Mutating a nanobody against antibiotic biosynthesis monooxygenase

The target, antibiotic biosynthesis monooxygenase: MFLLVAHFRDDRPDGAAGTGEPEVPSPAELLAAAPECRWLRYARSTEDVRRRVLVAEFGTAADYRAALSPFHVRESVVPWLSTADVAWTGLSEVLLSADGGSVDRHVPTVDPDGG

The starting nanobody: EVQLVESGGGVVQPGGSLRLSCAASGSTDGIVVSAWYRQAPGKQRELVALILESGSIYSADSVKGRFTISRVNAKDTVYLQMNSLRPEDTALYYCYMKQYRGGRYYRYWGQGTLVTVSS

Backbone model:
């Protein structure tokens, strides 16, 4: 279980297509539509309306890479993600999850030093 | 649960047209994404077109202007109108749907319908 977290700081409308109209999906909506994306949240900071955070869940790191590999994602979603604050953006392995008060702990499967 | 059945595939000459249909049955409330994917022999499955619950549509650049995705208001049937077909459009075409129900997302694939474009 893996989370993509991306932080944006933007004085303009967010990295969505900039229209807000239903005719063309935003980059966030395109990523959310990916079969490998389990769920996605795109949120605005309550302390600073110019700050946005994207959170999306994937089953595996390979699922995350597969979600970003299609041409339509690389042409719209990846450029949008490249505008995120790199210091606070990345893929993380979930160590603990809770749903409705039920807690699950997860054993890490990725070792950065050994792969 | 939802079952997807594609139809409308066949053999057609270059420049011809086909209309693919995807019929969804079962508990179809909460369908938020409907899409057509295709897979040519030896290639990875790729998105052809999608339509969101909002009505927003995306089509791959390789088919834009030639293929049109559409949906009946009840969201039980999704179409792909394919015009000006080319040999490179030859593939197995899959219907895909994502459903939001009971706080969870569910994903469904059809069995595929074959489209062959050859002279």
């Amino acid at each position: 279980m893996f989370l993509l977290v991306a932080h944006f700081r933007d004085d303009r409308p967010d990295g969505a297509a900039g229209t807000g109209e239903p005719e063309v999906p935003s980059p966030a909506e395109l990523l959310a539509a990916a079969p490998e994306c389990r769920w996605l949240r795109y949120a605005r900071s309550t302390e600073d309306v110019r700050r946005r955070v994207l959170v999306a869940e994937f089953g595996t790191a390979a699922d995350y890479r597969a979600a970003l590999s299609p041409f339509h994602v690389r042409e719209s979603v990846v450029p949008w993600l490249s505008t995120a604050d790199v210091a606070w953006t990345g893929l993380s392995e979930v160590l603990l999850s809770a749903d409705g008060g039920s807690v699950d702990r997860h054993v890490p499967t990725v070792d950065p030093d050994g792969g | 649960e939802v079952q997807l059945v594609e139809s409308g595939g066949g053999v057609v000459q270059p420049g011809g047209s086909l209309r693919l249909s995807c019929a969804a049955s079962g508990s179809t409330d909460g369908i938020v994404v409907s899409a057509w994917y295709r897979q040519a022999p030896g290639k990875q499955r790729e998105l052809v077109a999608l339509i969101l619950e909002s009505g927003s549509i995306y089509s791959a650049d390789s088919v834009k202007g030639r293929f049109t995705i559409s949906r009946v208001n009840a969201k039980d049937t999704v179409y792909l109108q394919m015009n000006s077909l080319r040999p490179e459009d030859t593939a197995l075409y899959y219907c895909y749907m994502k459903q939001y129900r009971g706080g969870r997302y569910y994903r469904y694939w059809g069995q595929g319908t074959l489209v062959t474009v050859s002279s």

The site on the target runs from a loop at P22–P25, along a helix at E29–A33, through a loop at A34–C37 and into a strand at R38–R41, with H72 on another helix nearby. Numbering is sequential along each chain, not by an antibody scheme. All structures and binding outcomes here are computed, not measured. Every mutation is in the nanobody, and each mutant is built from and compared with the incumbent, the best design so far.

1. Y58H changes a CDR2 tyrosine lying against target P25, L30 and H72, while R107P replaces a CDR3 arginine that touches target P35 and hydrogen-bonds to its backbone. Does this mutant hold the target as well as before? Yes, and far better, as predicted, so both mutations enter the incumbent. H58 keeps the same neighbours, and P107 touches P35 without the bond. Nanobody Y37 loses P35, but Y96 now bonds to target A33's backbone, K98 touches A33, and Y100 bonds to target R41. Proline may steady CDR3, though neither mutation can be credited alone.

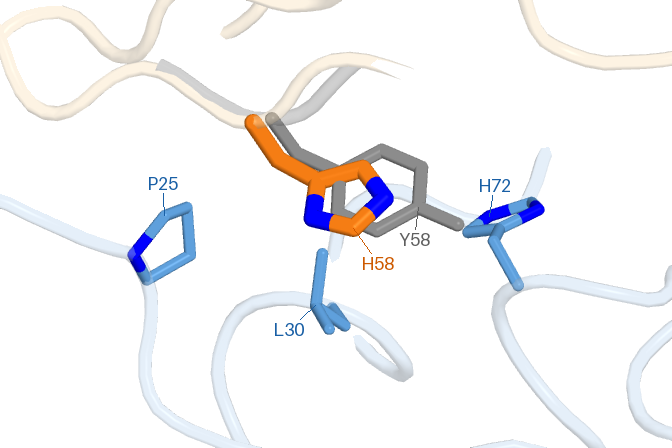
Y58H beside target P25, L30 and H72, with the old side chain gray, the new one orange and target residues blue. Each close-up shows one of several predicted models, with close polar atoms joined by dashes; the text follows the consensus of the predictions, so the two can differ.

2. S56Y replaces a CDR2 serine that bonds to target P22's backbone and touches V24 and P25. K98W replaces a CDR3 lysine that bonds to the backbones of target A32, A34 and C37. If the incumbent acquires both, which way would binding move? Sharply downward, most likely. No reliable pose emerges, and either bulky ring could be responsible.

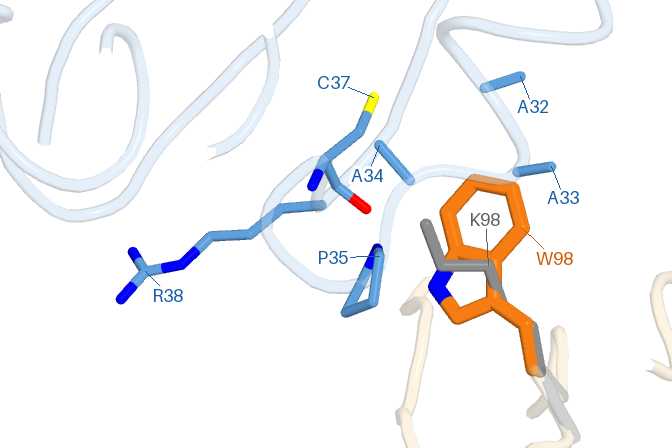
K98W laid onto the incumbent's pose, near target A32–P35, C37 and R38.

3. Y96A trims the CDR3 tyrosine that bonds to target A33 and rests on P35. In which direction does it push predicted binding? Steeply downward. The mutant cannot be placed with confidence, probably because alanine offers neither a ring to cover the proline nor a hydroxyl to reach the backbone.

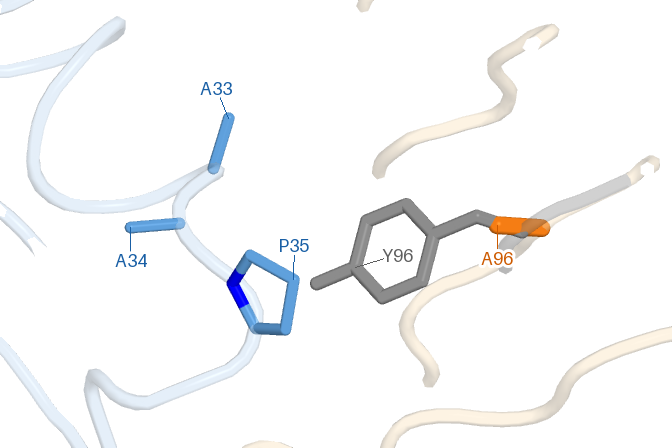
Y96A beside target A33, A34 and P35.

4. K98F puts a ring in place of the lysine bonded to target A32, A34 and C37. What is your best estimate: stronger, weaker or unchanged binding? Much weaker, by this estimate, with no dependable pose. Backbone carbonyls at the end of a helix welcome a positive hydrogen-bond donor, and phenylalanine's side chain has neither charge nor donor.

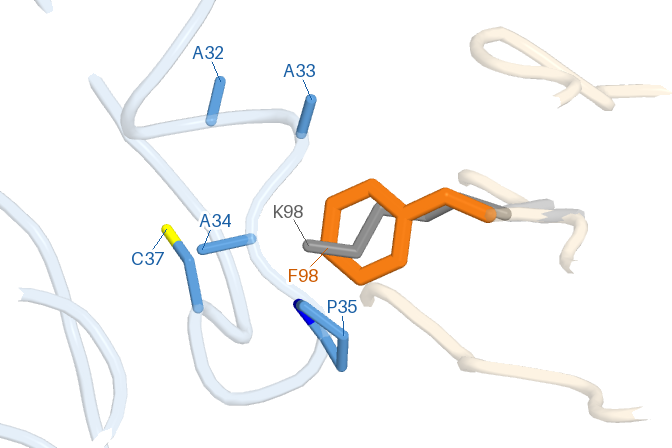
K98F laid onto the incumbent's pose, near target A32–P35 and C37.

5. Y105E replaces a CDR3 tyrosine that lies against target A32, C37, R38 and W39 and pairs backbone to backbone with R38. Does it leave affinity intact? No, predicted affinity drops. The nanobody adopts a different pose, where E105 only grazes target Y64. A charged glutamate is probably a poor substitute for a ring on this largely nonpolar patch.

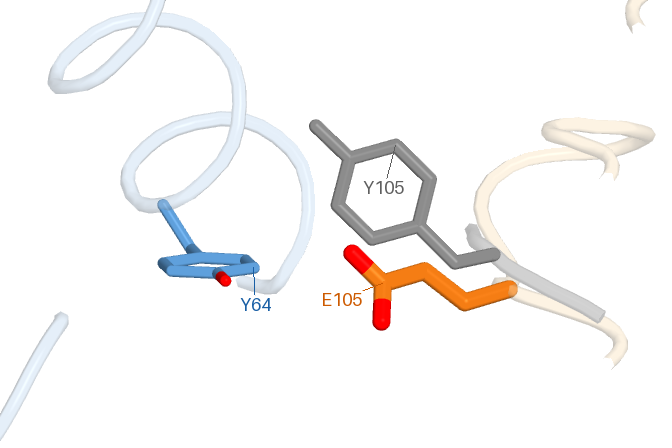
Y105E near target Y64, with the old nanobody laid onto the new pose.

6. Y96F removes the hydroxyl from the tyrosine bonded to target A33, and P107L replaces the proline touching target P35. Does the mutant hold on as well as before? No, it is predicted to hold far less well, and its pose is uncertain. Keeping a ring at 96 is not enough here, but the lost hydroxyl and lost proline cannot be told apart.

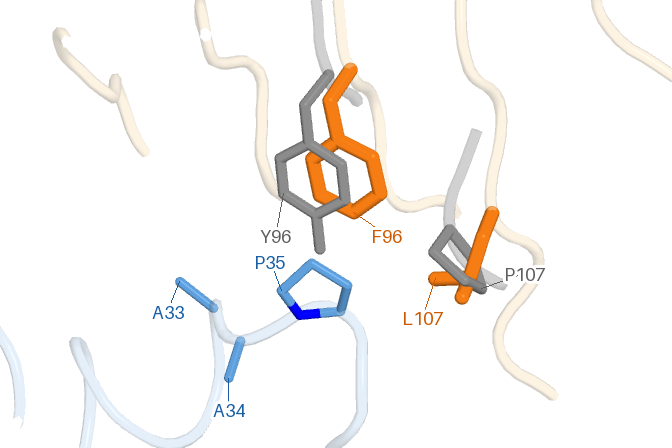
Y96F and P107L beside target A33, A34 and P35.

7. K98T puts a short polar side chain where lysine bonds to target A32, A34 and C37. If the incumbent takes it on, where would binding go? Far downward, most likely. No convincing complex forms. Threonine can donate a hydrogen bond, so this result and K98F together suggest that lysine's reach and charge matter.

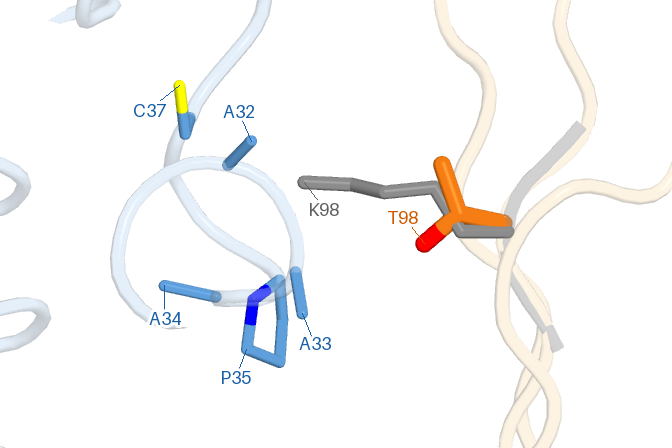
K98T laid onto the incumbent's pose, near target A32–P35 and C37.

8. I57T changes a CDR2 residue whose backbone pairs with target E23's, and K98F again replaces the lysine bonded to target A32, A34 and C37. Which way do they push binding? Strongly downward in the prediction, without a trustworthy pose. K98F does that alone, so we learn little about I57T.

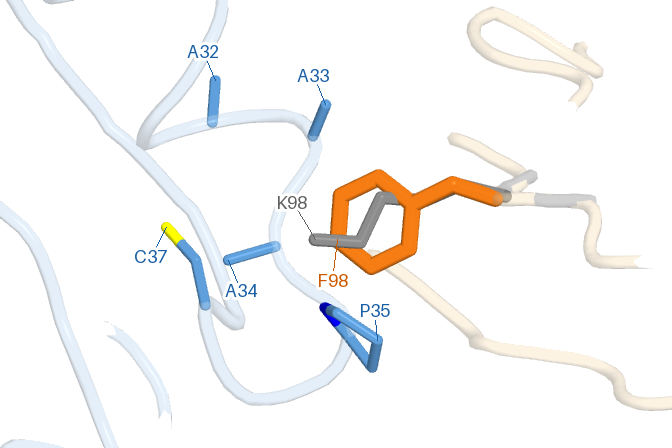
K98F, one of the two mutations, laid onto the incumbent's pose near target A32–P35 and C37.

9. Y96I replaces the tyrosine on target A33 and P35. R104D reverses the charge of a CDR3 arginine that forms a salt bridge with target E57 while sitting near the positive R38. Would you estimate that binding strengthens, weakens or holds? It weakens greatly, by this estimate, and the pose is unresolved. Aspartate could suit R38 but repel E57, and losing Y96 may be enough by itself.

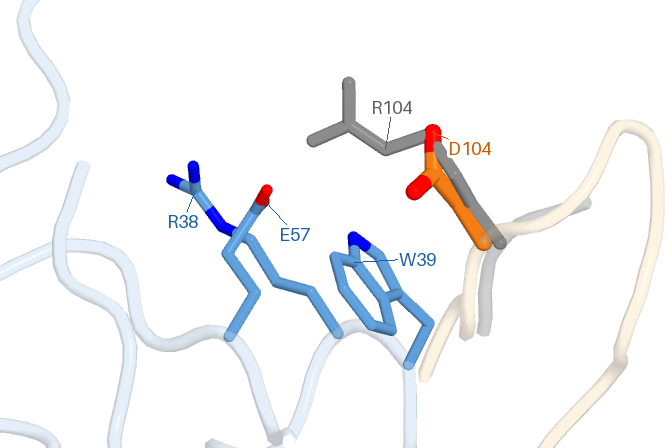
R104D laid onto the incumbent's pose, near target R38, W39 and E57.

10. G55D adds an acid at a CDR2 position with no lasting target contact. Is affinity left intact? Yes, predicted affinity is about the same, and the incumbent stays. D55 also makes no lasting contact, so its charge presumably faces solvent.

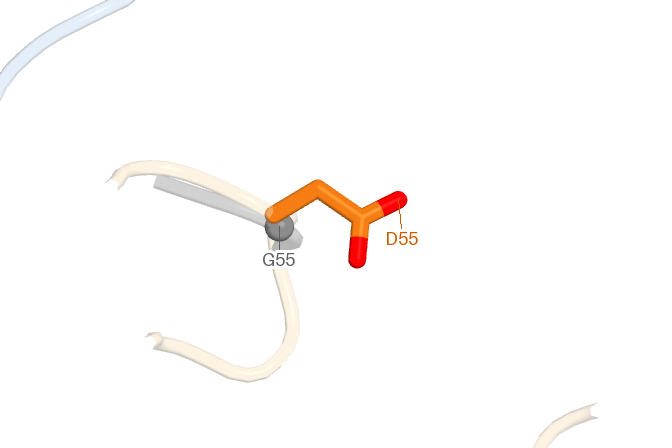
G55D, with no target residue close enough to be drawn.

11. Y96R and P107G replace two residues that touch target P35, the tyrosine also bonding to A33. Does the mutant keep its hold? No, the computed hold is far weaker, with no settled pose. Arginine may cover P35 poorly and glycine may loosen CDR3, but their effects are not separated.

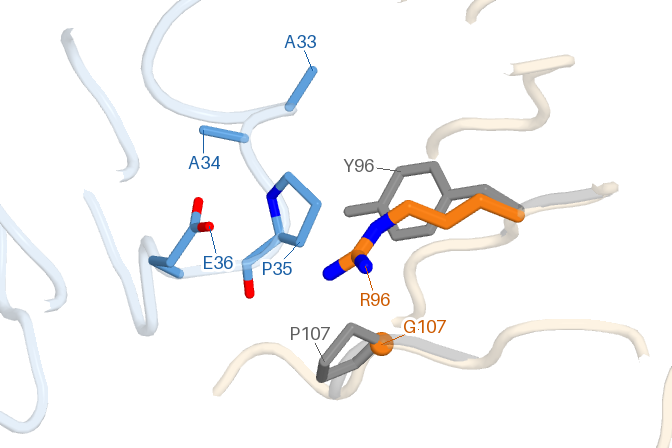
Y96R and P107G laid onto the incumbent's pose, near target A33–E36.

12. I57T alters the residue paired with target E23's backbone, and P107R swaps the proline on target P35 back to arginine. Suppose the incumbent acquires both: which way would binding move? Well downward, most likely, and no pose is credible. Threonine could keep the backbone bond, and the starting design accommodates R107, so the contacts leave the size of this loss unexplained.

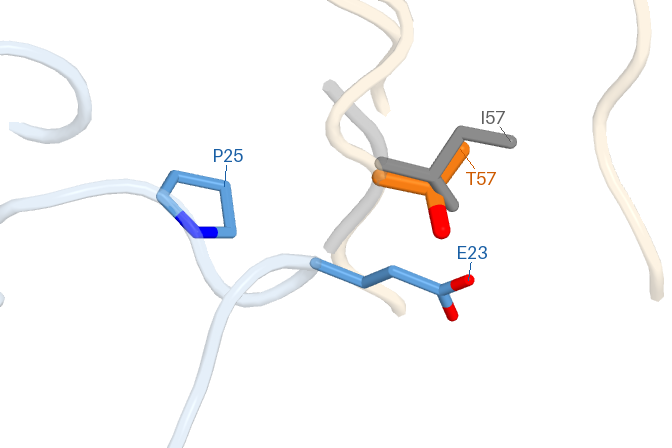
I57T beside target E23 and P25.

13. Y100T shortens the CDR3 tyrosine that hydrogen-bonds to target R41. In which direction does it push binding? Upward, in the prediction, and this mutant becomes the incumbent. T100 has no steady contact and P107 eases off target P35, but the backbone of nanobody G103 now bonds to R41. The smaller side chain may let the loop settle differently against the strand.

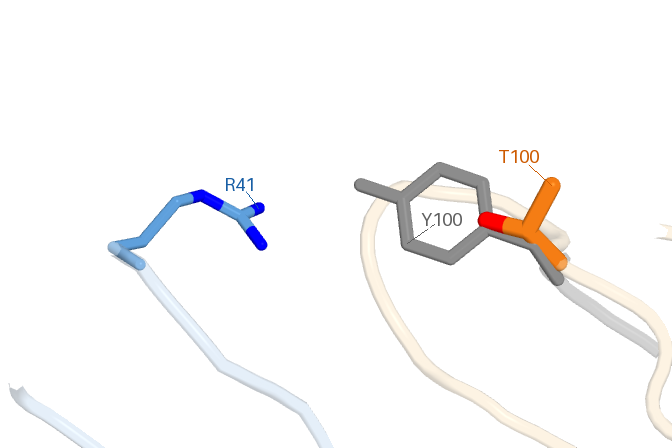
Y100T near target R41.

14. Y96I and Y105V replace two tyrosines, one on target A33 and P35, the other on target A32 and C37–W39. What is your estimate for binding? It is expected to weaken greatly, and no clear pose remains. Both replacements are hydrophobic but probably too short to cover the same surface, and either could account for the loss.

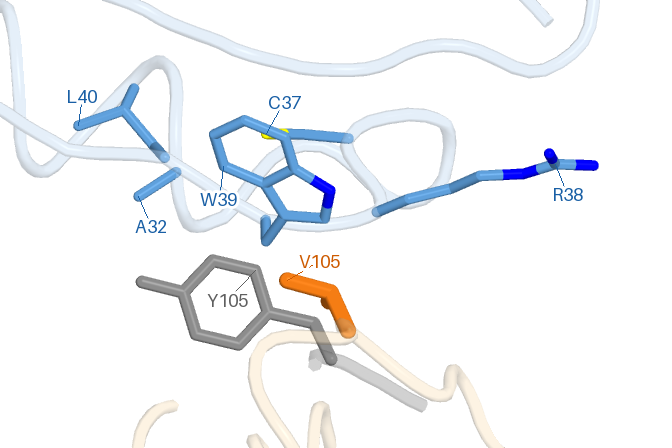
Y105V laid onto the incumbent's pose, near target A32 and C37–L40.

15. D29S changes a CDR1 residue with no steady contact, and Y105W enlarges the ring on target A32 and C37–W39. Does affinity survive intact? No, modelled affinity falls. S29 stays out of contact. W105 keeps target A32, W39 and the backbone bond to R38, but trades packing on C37 and R38 for L40. P107 returns to target P35, while G103 loses its bond to R41. The larger ring may displace the loop, though D29S could contribute.

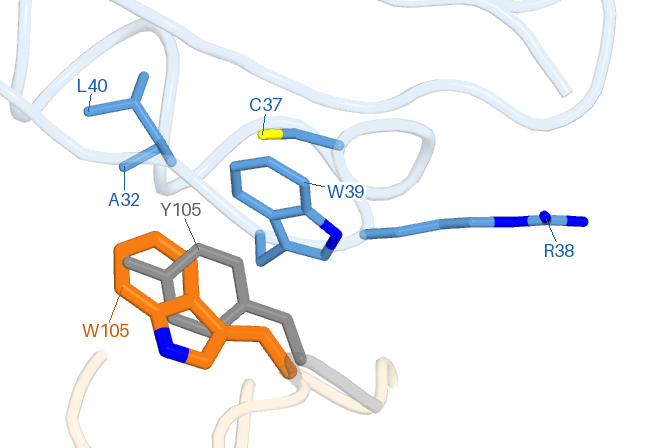
Y105W beside target A32 and C37–L40.

16. S54W places a large ring at a CDR2 position that has no stable contact with the target. Does the mutant hold on as well? No, it is predicted to hold less well. W54 finds no steady partner, although nanobody S56 gains a contact with target E23. These contacts do not explain the drop.

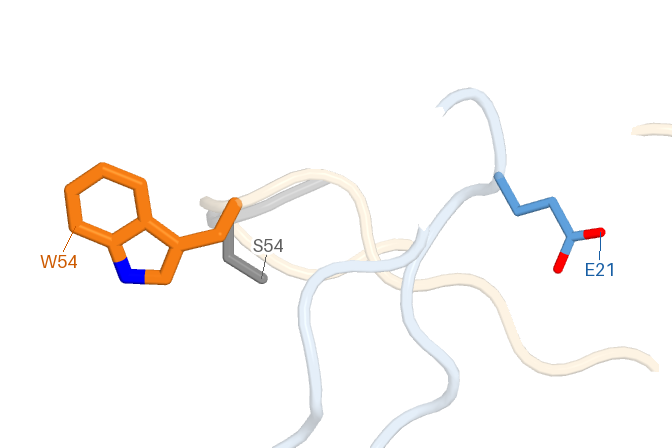
S54W near target E21.

17. R104Y replaces the arginine that bridges to target E57 and now also lies on W39, while P107A replaces a proline just brushing target P35. With both in the incumbent, where would binding head? Sharply downward, most likely, with no reliable pose. Losing the salt bridge, the proline's stiffness or both could explain it.

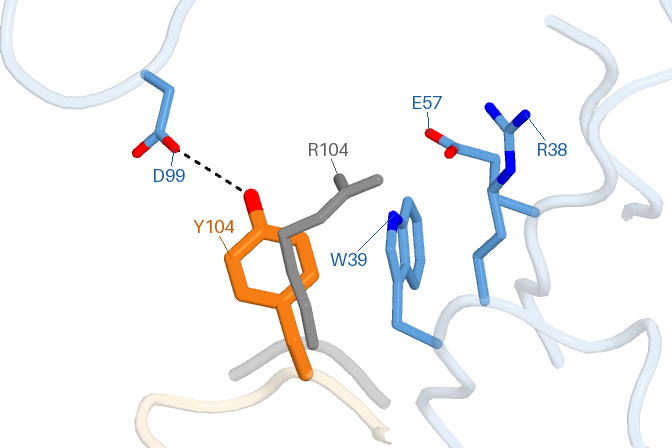
R104Y near target R38, W39, E57 and D99.

18. G103N adds a side chain to the CDR3 glycine whose backbone bonds to target R41. Which way does it push binding? Nowhere much; predicted binding stays put, and so does the incumbent. N103 only skims target R38, W39 and R41, while nanobody L50 gains target L30 and P107 regains P35. These contacts may offset the lost bond.

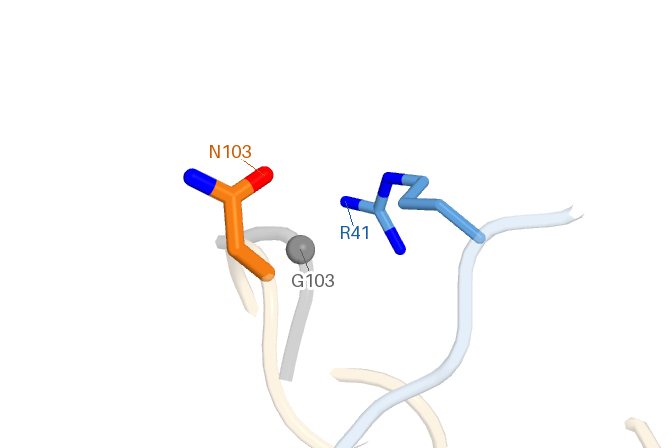
G103N near target R41.

The best design carries Y58H, R107P and Y100T. It is predicted to bind far better than the start, with moderate confidence in its modelled interface.

Its sequence: EVQLVESGGGVVQPGGSLRLSCAASGSTDGIVVSAWYRQAPGKQRELVALILESGSIHSADSVKGRFTISRVNAKDTVYLQMNSLRPEDTALYYCYMKQTRGGRYYPYWGQGTLVTVSS

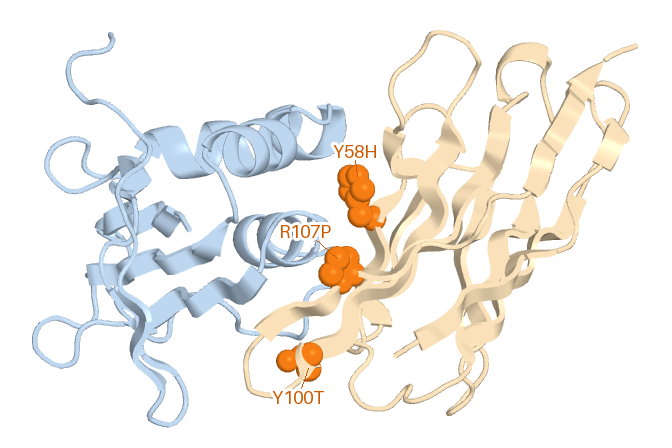
The final complex, with the target pale blue, the nanobody pale orange and side chains that differ from the start as orange spheres.

What does this target want from a binder? The predictions favor three CDR3 side chains, each backed by a single mutation. Lysine at 98 offers a long, positive donor to the backbone of target A32, A34 and C37. Tyrosine at 96 covers target P35 and bonds to A33. Tyrosine at 105 lies along target A32 and C37–W39. The predictions also prefer threonine to tyrosine at 100.

Support is less direct for arginine at 104 facing target E57, proline at 107 and histidine at 58 against target P25, L30 and H72, since these change only alongside other mutations. The same goes for S56 and I57, which bond to the backbone of target P22 and E23. Aspartate at 55 and asparagine at 103 are tolerated without predicted gain. The predictions argue against replacing K98 or Y96, putting an acid at 105, or adding tryptophan at 54 and possibly at 105.